Biochemist: The target is a GIY-YIG domain-containing protein from Rhodospirillales, possibly a single domain of it: MAKLDMDGPHKLDEKIILKEIIQPMPGSFALGHLGSDRSFEVLYVGYAEKTVQETLLHCLKKRVGQGGLMDKLTGKNQINAFKYSYANSLEACFQKTCKNFHDFGGAKKLNNKDHPKPPKGSDWVCNKCTEELTANFKVKAG

The starting binder is a nanobody: DVQLQASGGGSVQAGGSLRLSCVASQNIDSFYYMGWYRQVPGSQRERVALIISKRIYYAGSVEGRFTISRDNAKNSIYLQMNNLKPEDSAVYYCRASRGLSYWGQGTQVTVSS

Modelled complex:
Amino acid sequence: MAKLDMDGPHKLDEKIILKEIIQPMPGSFALGHLGSDRSFEVLYVGYAEKTVQETLLHCLKKRVGQGGLMDKLTGKNQINAFKYSYANSLEACFQKTCKNFHDFGGAKKLNNKDHPKPPKGSDWVCNKCTEELTANFKVKAG
Amino acid sequence: DVQLQASGGGSVQAGGSLRLSCVASQNIDSFYYMGWYRQVPGSQRERVALIISKRIYYAGSVEGRFTISRDNAKNSIYLQMNNLKPEDSAVYYCRASRGLSYWGQGTQVTVSS
């Protein structure tokens, strides 16, 4: 079973975000469904370039990662909770988010429509994608 | 949904050149990887040239002869194929992904001796 190595789950609620996430640091996060059995199903992965608090408040306000009409009607796959971790560098945030994206099934299983993008201006690439796409590729000429 | 349209195939003599084009129906800035693959009947589709973010990779059999490039303003990627050999004959497909993968229709390249 894939693991996030993150703090939580916490309810996705403004007061809880403000109380729990007090460090002004970047980091990675996962949004998901916390069931009555206390299981946490990962539905969306992302990272915060500036602060985790600011980014999660934005996700709450904009309903980032919420399912479509069918999910809303059934109540299944509704995002109500989050996990997070602070990070020492933006590259670490990006790579952890990429790892989690792939480990939890990518765009086929997650609500993420796109693979995580590196911060604007960086040339970082997802390590998981590079390993898969260049296996037995011999030469770089770029 | 993203659509990819590949074109530029044809017949050429060995030593000749062709330029393949692949036009996307959406802005390609968001695509973290794009590439060209080729397939001969009875074989699996093989990688030819890839762009992953800003890095470019080639199969050893085409390195130095083929050049992949992109033009974001035209939502296109290209494959310039020089010094073509009969073993380059195949159906060429473009592929792009920003999460799910999308494939273009094939374009036939035939290189005669």
């Amino acid at each position: 079973m894939a693991k996030l190595d993150m703090d939580g789950p916490h309810k996705l609620d403004e007061k809880i975000i403000l109380k729990e996430i007090i460090q002004p640091m970047p980091g990675s996060f996962a949004l998901g469904h916390l069931g009555s059995d206390r299981s946490f199903e990962v539905l969306y992965v992302g990272y915060a370039e500036k602060t985790v608090q600011e980014t999660l408040l934005h996700c709450l306000k904009k309903r980032v990662g919420q399912g479509g009409l069918m999910d809303k009607l059934t109540g299944k796959n509704q995002i109500n909770a989050f996990k997070y971790s602070y990070a020492n560098s933006l590259e670490a945030c990006f790579q952890k988010t990429c790892k989690n994206f792939h480990d939890f099934g990518g765009a086929k299983k997650l609500n993420n429509k796109d693979h995580p993008k590196p911060p604007k201006g960086s040339d970082w690439v997802c390590n998981k994608c590079t390993e898969e796409l260049t296996a037995n590729f011999k030469v770089k000429a770029g | 949904d993203v659509q990819l349209q590949a074109s530029g195939g044809g017949s050429v003599q060995a030593g000749g050149s062709l330029r393949l084009s692949c036009v996307a129906s959406q802005n390609i800035d968001s695509f973290y990887y794009m590439g060209w693959y080729r397939q001969v009947p009875g074989s699996q589709r093989e990688r030819v040239a890839l762009i992953i973010s800003k890095r470019i990779y080639y199969a050893g059999s085409v390195e130095g002869r083929f050049t992949i490039s992109r033009d974001n303003a035209k939502n296109s990627i290209y494959l310039q194929m020089n010094n073509l050999k009969p073993e380059d004959s195949a159906v060429y497909y473009c592929r792009a992904s920003r999460g799910l993968s999308y494939w273009g229709q094939g374009t036939q390249v035939t290189v005669s001796s």

How does it sit?

Structural biologist: With each chain numbered sequentially, the binder's Tyr33, Leu50, Ile52 and Tyr57 gather around target Leu133, Thr134 and Phe137, and its framework Arg47 hydrogen-bonds to the backbone there. Binder Tyr32 meets target His115 and Cys129, while Arg98 in CDR3 forms a salt bridge with target Asp114. Every structure and outcome here is a computed prediction, with no laboratory measurement behind it.

Biochemist: The first candidate is Y33W/I52L. Tyr33 in CDR1 and Ile52 in CDR2 both touch target Leu133. What happens?

Structural biologist: Predicted binding is greatly improved, making this the incumbent, the design we build on. Trp33 stays against Leu133, and Leu52 meets target Val125, Cys129 and Thr130. Broader nonpolar coverage may explain the gain, though neither mutation can be credited alone.

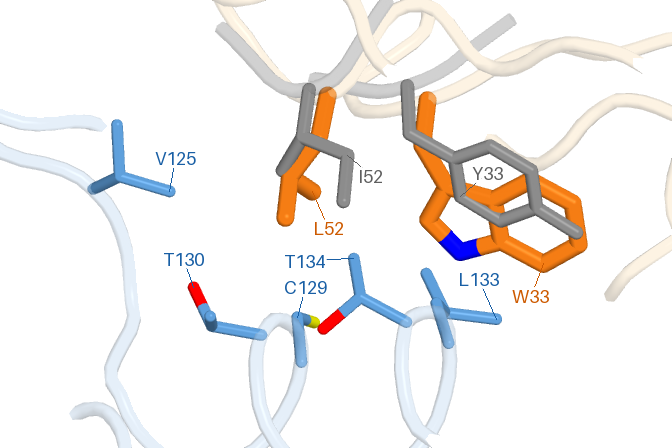
Y33W/I52L beside target Val125, Cys129, Thr130 and Leu133, with old side chains gray, new ones orange and target residues blue. These views use one predicted model apiece and draw its polar contacts as dashes; the text goes by what most predictions agree on, which may be fewer bonds.

Biochemist: Leu50 in CDR2 rests against target Leu133 and Phe137. What about L50W?

Structural biologist: That is expected to hurt badly. Trp50 keeps Leu133 but trades Phe137 for Thr134, and binder Tyr57 also loses Phe137. The bulky ring probably crowds this hydrophobic patch.

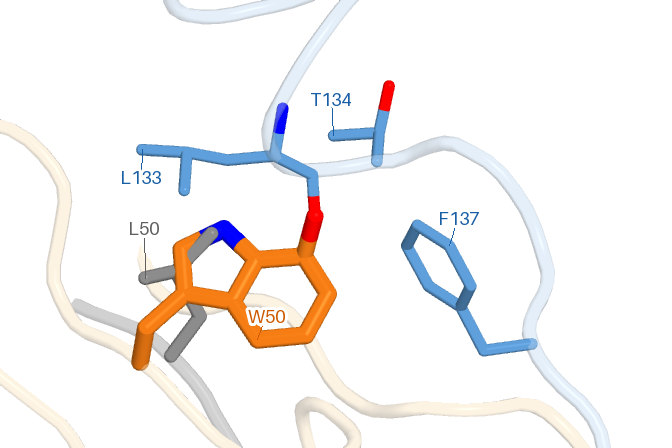
L50W with target Leu133, Thr134 and Phe137.

Biochemist: And R55A/A59V, also in CDR2? Arg55 lies against target Val125, while Ala59 grazes Phe137.

Structural biologist: Predicted affinity is far lower. No reliable binding pose emerges, so contacts cannot tell us which mutation is responsible.

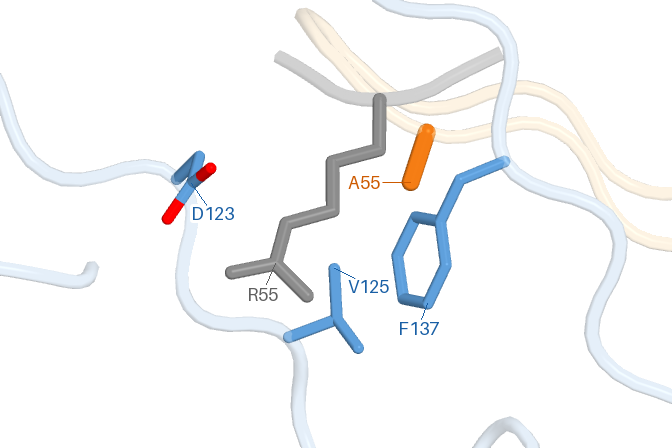
R55A with target Asp123, Val125 and Phe137.

Biochemist: L50V shortens the leucine that touches target Leu133 and Phe137. How does it fare?

Structural biologist: Predicted binding is improved, and Val50 joins Trp33 and Leu52 in the incumbent. Valine retains Leu133, while binder Arg55 gains a hydrogen bond to the backbone of target Asp123. That bond also appears with L50W, so the likelier explanation is that a smaller hydrophobic side chain lets its neighbors settle.

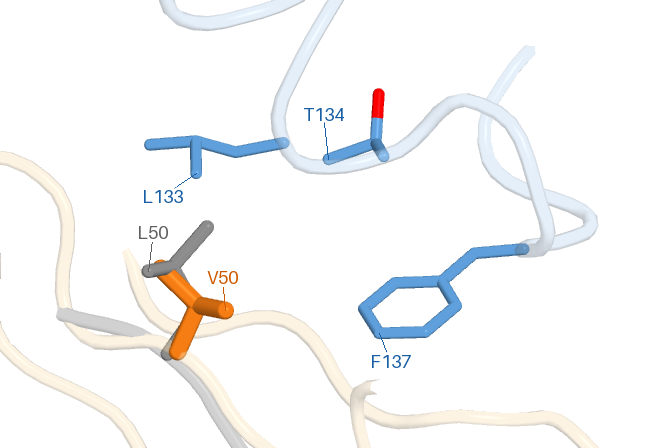
L50V near target Leu133, Thr134 and Phe137.

Biochemist: Arg55 now contacts target Asp123 and Val125, and binder Tyr58 brushes Phe137. What does R55E/Y58L do?

Structural biologist: It sharply reduces predicted binding. Glu55 only skims target Lys140, Leu58 rests against that lysine, and binder Leu52 loses target Cys129. A negative charge near Asp123 may be unfavorable, but the two mutations' effects cannot be separated.

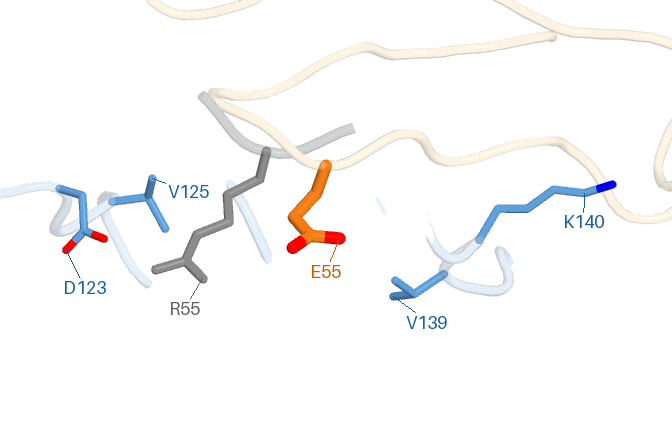
R55E with target Asp123, Val125 and Lys140.

Biochemist: Leu52 nestles among target Val125, Cys129, Thr130 and Leu133. What of L52Y?

Structural biologist: Predicted affinity is much lower. Tyrosine keeps those partners and adds a hydrogen bond to the backbone of target Cys126. However, binder Arg55 loses its Asp123 bond and binder Tyr57 loses Phe137, suggesting that the ring fits at its neighbors' expense.

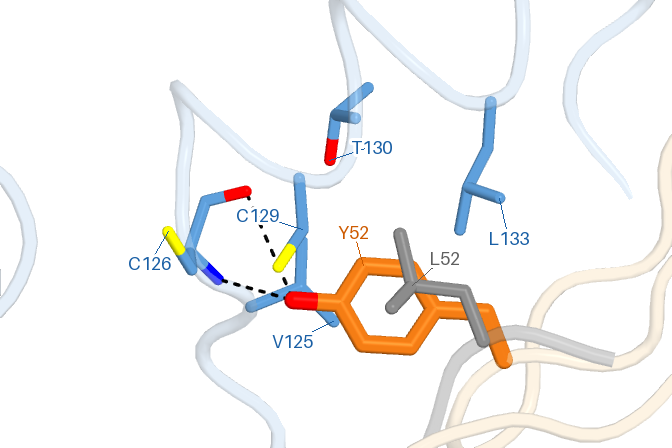
L52Y among target Val125, Cys126, Cys129, Thr130 and Leu133.

Biochemist: Y57T replaces a CDR2 ring lying across target Thr134 and Phe137. The result?

Structural biologist: It is expected to hurt. Thr57 holds only Thr134, and binder Arg55's bond to the target backbone disappears. Threonine probably covers this surface less fully than an aromatic ring.

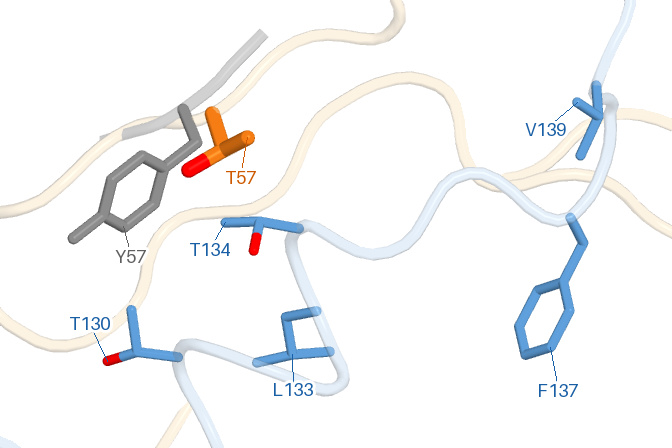
Y57T beside target Thr130, Thr134 and Phe137.

Biochemist: Suppose it comes paired, as Y32W/Y57T. Tyr32 in CDR1 touches target His115, Cys126 and Cys129, and hydrogen-bonds to the Cys126 backbone.

Structural biologist: Predicted binding is greatly reduced against the incumbent. Trp32 bonds to His115 and shifts toward target Phe94, Lys117 and Pro118, leaving both cysteines. Thr57 touches both Thr134 and Phe137 here. Since Y57T alone costs less, Y32W probably adds harm, perhaps by removing the tyrosine hydroxyl.

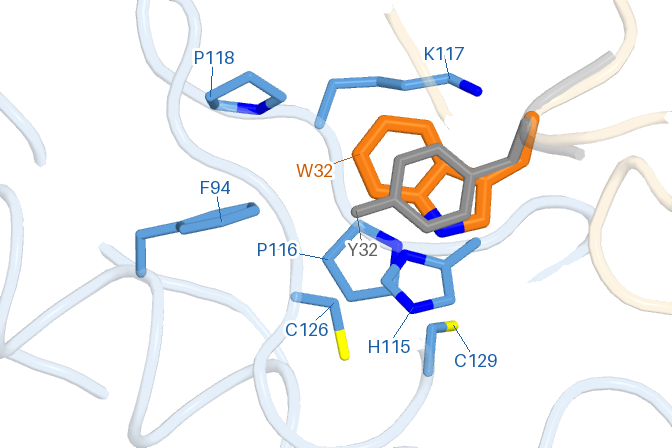
Y32W with target Phe94, His115, Lys117, Pro118 and Cys126.

Biochemist: Consider L52K/R98T. Leu52 occupies the patch around target Val125 and Leu133, while Arg98 touches target Asp114 and pairs backbones with His115.

Structural biologist: The pair is expected to hurt severely, and its pose is too uncertain to interpret. Burying lysine's charge and removing arginine from beside an aspartate could both be costly, but that is chemical inference only.

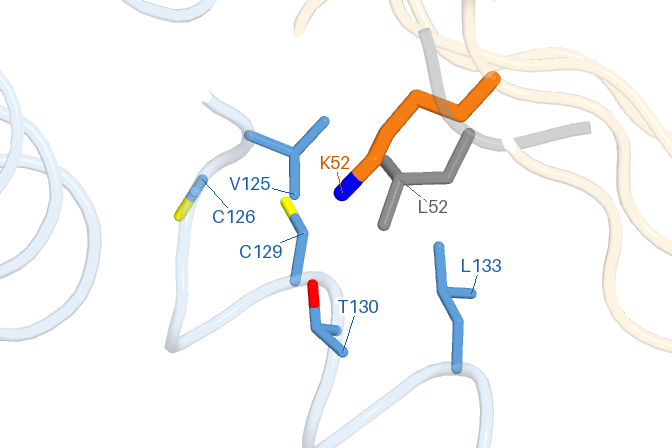
L52K overlaid on the incumbent's pose, near target Val125, Cys129 and Leu133.

Biochemist: What about Y58A/G99P? Tyr58 grazes target Phe137, and Gly99 in CDR3 lightly touches target Phe101, Ala107 and Lys113 through His115.

Structural biologist: Predicted affinity falls a long way. Ala58 still grazes Phe137, and Pro99 presses against Phe101, Ala107 and Asp114. But binder Arg98 loses its His115 bond, Leu100 loses target Ala107, and Val50 loses target Leu133. Proline may distort the loop, although Y58A could contribute.

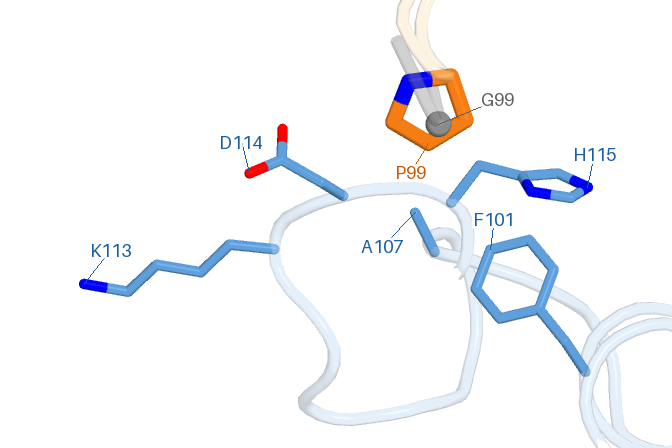
G99P with target Phe101, Ala107, Asp114 and His115.

Biochemist: R98Y changes only the arginine beside target Asp114 and His115. What follows?

Structural biologist: A large reduction in predicted binding. Tyr98 preserves the backbone bond to His115 but loses Asp114, and a new salt bridge from binder Glu63 to target Lys140 does not compensate. The aspartate seems to favor a positive partner.

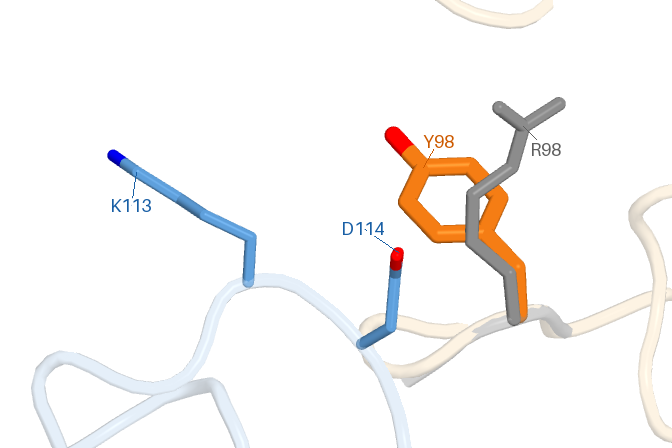
R98Y beside target Lys113 and Asp114.

Biochemist: Leu100 in CDR3 leans on target Ala107 and Lys108. How does L100D compare?

Structural biologist: Predicted affinity is lower. Asp100 scarcely reaches either residue. Despite the lysine's charge, this spot apparently rewards nonpolar contact over a short acidic side chain.

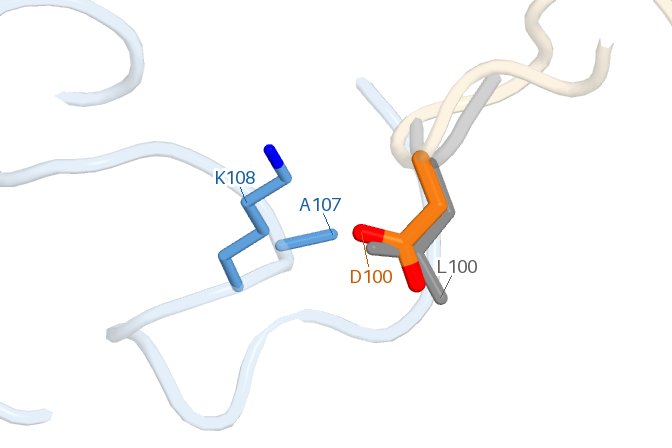
L100D with target Ala107 and Lys108.

Biochemist: And Y57N, at the tyrosine spanning target Thr134 and Phe137?

Structural biologist: That is expected to hurt considerably. Asn57 keeps only Thr134, and binder Arg55 loses its Asp123 bond. The ring again seems valuable, though the contacts don't explain why asparagine fares worse than threonine.

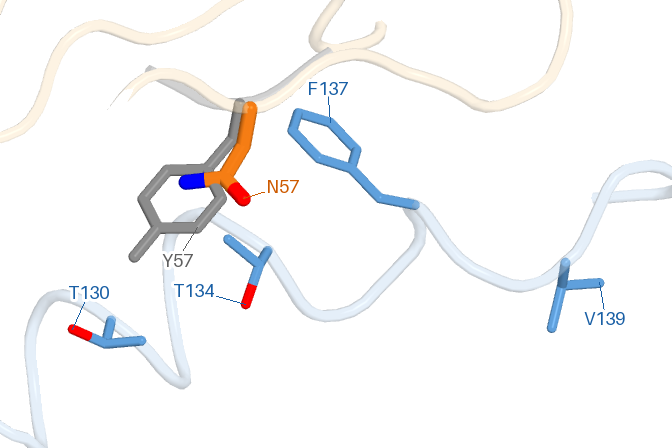
Y57N near target Thr130, Thr134 and Phe137.

Biochemist: The next candidate is Y58F/G99R. Tyr58 skims target Phe137, and Gly99 brushes target Phe101, Ala107 and Lys113 through His115. How does it do?

Structural biologist: Predicted affinity is far below the incumbent's, and there is no dependable pose from which to read contacts. Y58F removes only a hydroxyl, so the likelier suspect is a long arginine where glycine already lies close to the target, but neither mutation is tested alone.

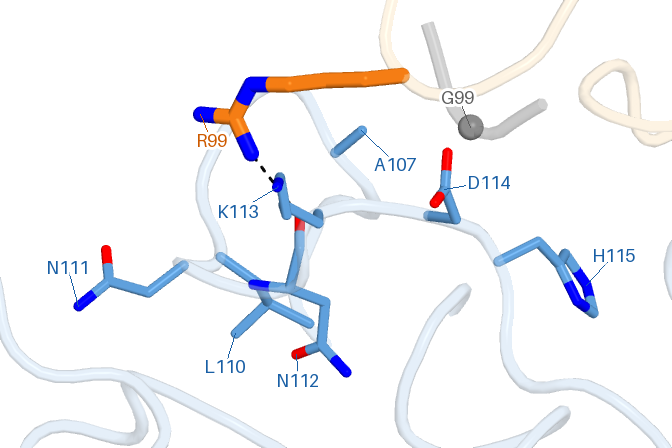
G99R near target Ala107, Lys113, Asp114 and His115.

Biochemist: Y32V/W33Y alters Tyr32, against target His115, Cys126 and Cys129, and reverts Trp33, against Leu133. What happens?

Structural biologist: Predicted binding is strongly reduced. Val32 retains only His115, Tyr33 still meets Leu133, and binder Arg55 loses target Asp123 and Val125. Valine's lack of reach and of a hydroxyl is a plausible cause, but the reversion may matter too.

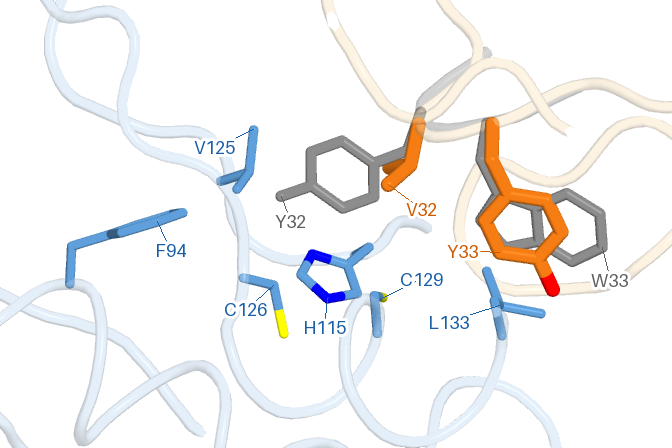
Y32V/W33Y with target His115, Cys126, Cys129 and Leu133.

Biochemist: Ser53 in CDR2 grazes target Val125. What does S53W do?

Structural biologist: It is expected to help, and this candidate becomes the incumbent. Trp53 lies against target Lys117 and Pro118, and binder Tyr32 also gains contact with Lys117. The broad ring probably suits the proline and the lysine's hydrocarbon stem, a surface that serine is too short to reach.

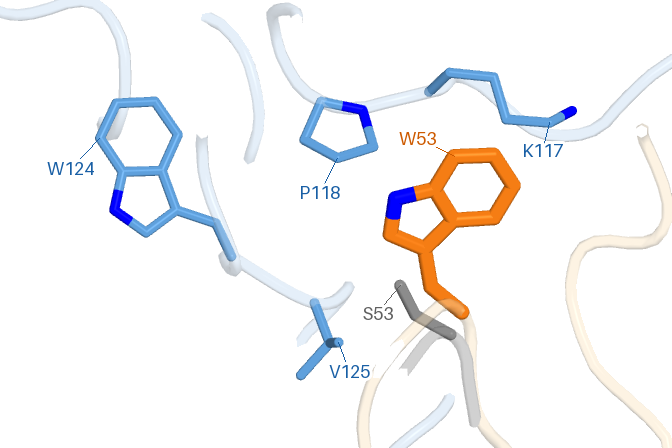
S53W beside target Lys117, Pro118, Trp124 and Val125.

Biochemist: Which design is best overall?

Structural biologist: The one carrying Y33W/L50V/I52L/S53W, which has a confidently modelled interface and far higher predicted affinity than the start: DVQLQASGGGSVQAGGSLRLSCVASQNIDSFYWMGWYRQVPGSQRERVAVILWKRIYYAGSVEGRFTISRDNAKNSIYLQMNNLKPEDSAVYYCRASRGLSYWGQGTQVTVSS

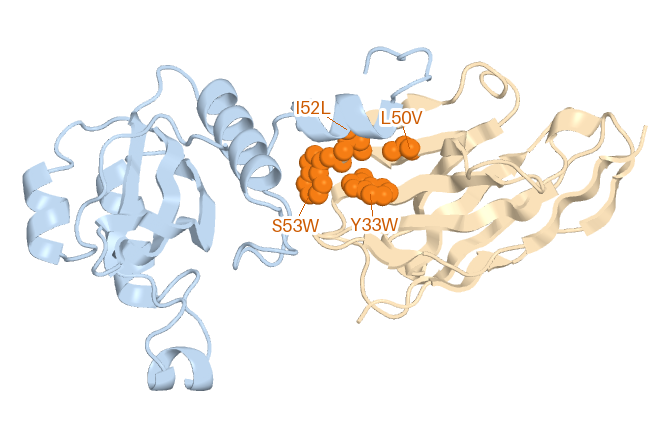
The whole final complex, with the target pale blue, the binder pale orange and the Y33W/L50V/I52L/S53W side chains as orange spheres.

Biochemist: So what does this target want from a binder?

Structural biologist: The predictions favor a closely fitted hydrophobic center around target Val125, Cys129, Leu133 and Phe137. On the binder, that means a small nonpolar valine at 50, an aromatic ring at 57, and Trp33 with Leu52, whose benefit is seen only as a pair. At the edge, Trp53 extends the contact to target Lys117 and Pro118, while Leu100 covers target Ala107 and Lys108.

They also favor keeping the polar anchors. Binder Tyr32 hydrogen-bonds to the backbone of target Cys126, and binder Arg47 to that of target Glu132 and Leu133. In the final design, binder Arg55 and Arg98 form salt bridges with target Asp123 and Asp114, respectively.

They disfavor bulky rings at binder positions 50 and 52, short polar side chains at 57, an acid at 100 and the loss of Arg98. Replacing Tyr32, Arg55 or Gly99 also looks risky, although that evidence comes only from paired mutations. An added hydrogen bond or salt bridge is no guarantee of better predicted binding when existing contacts are given up for it.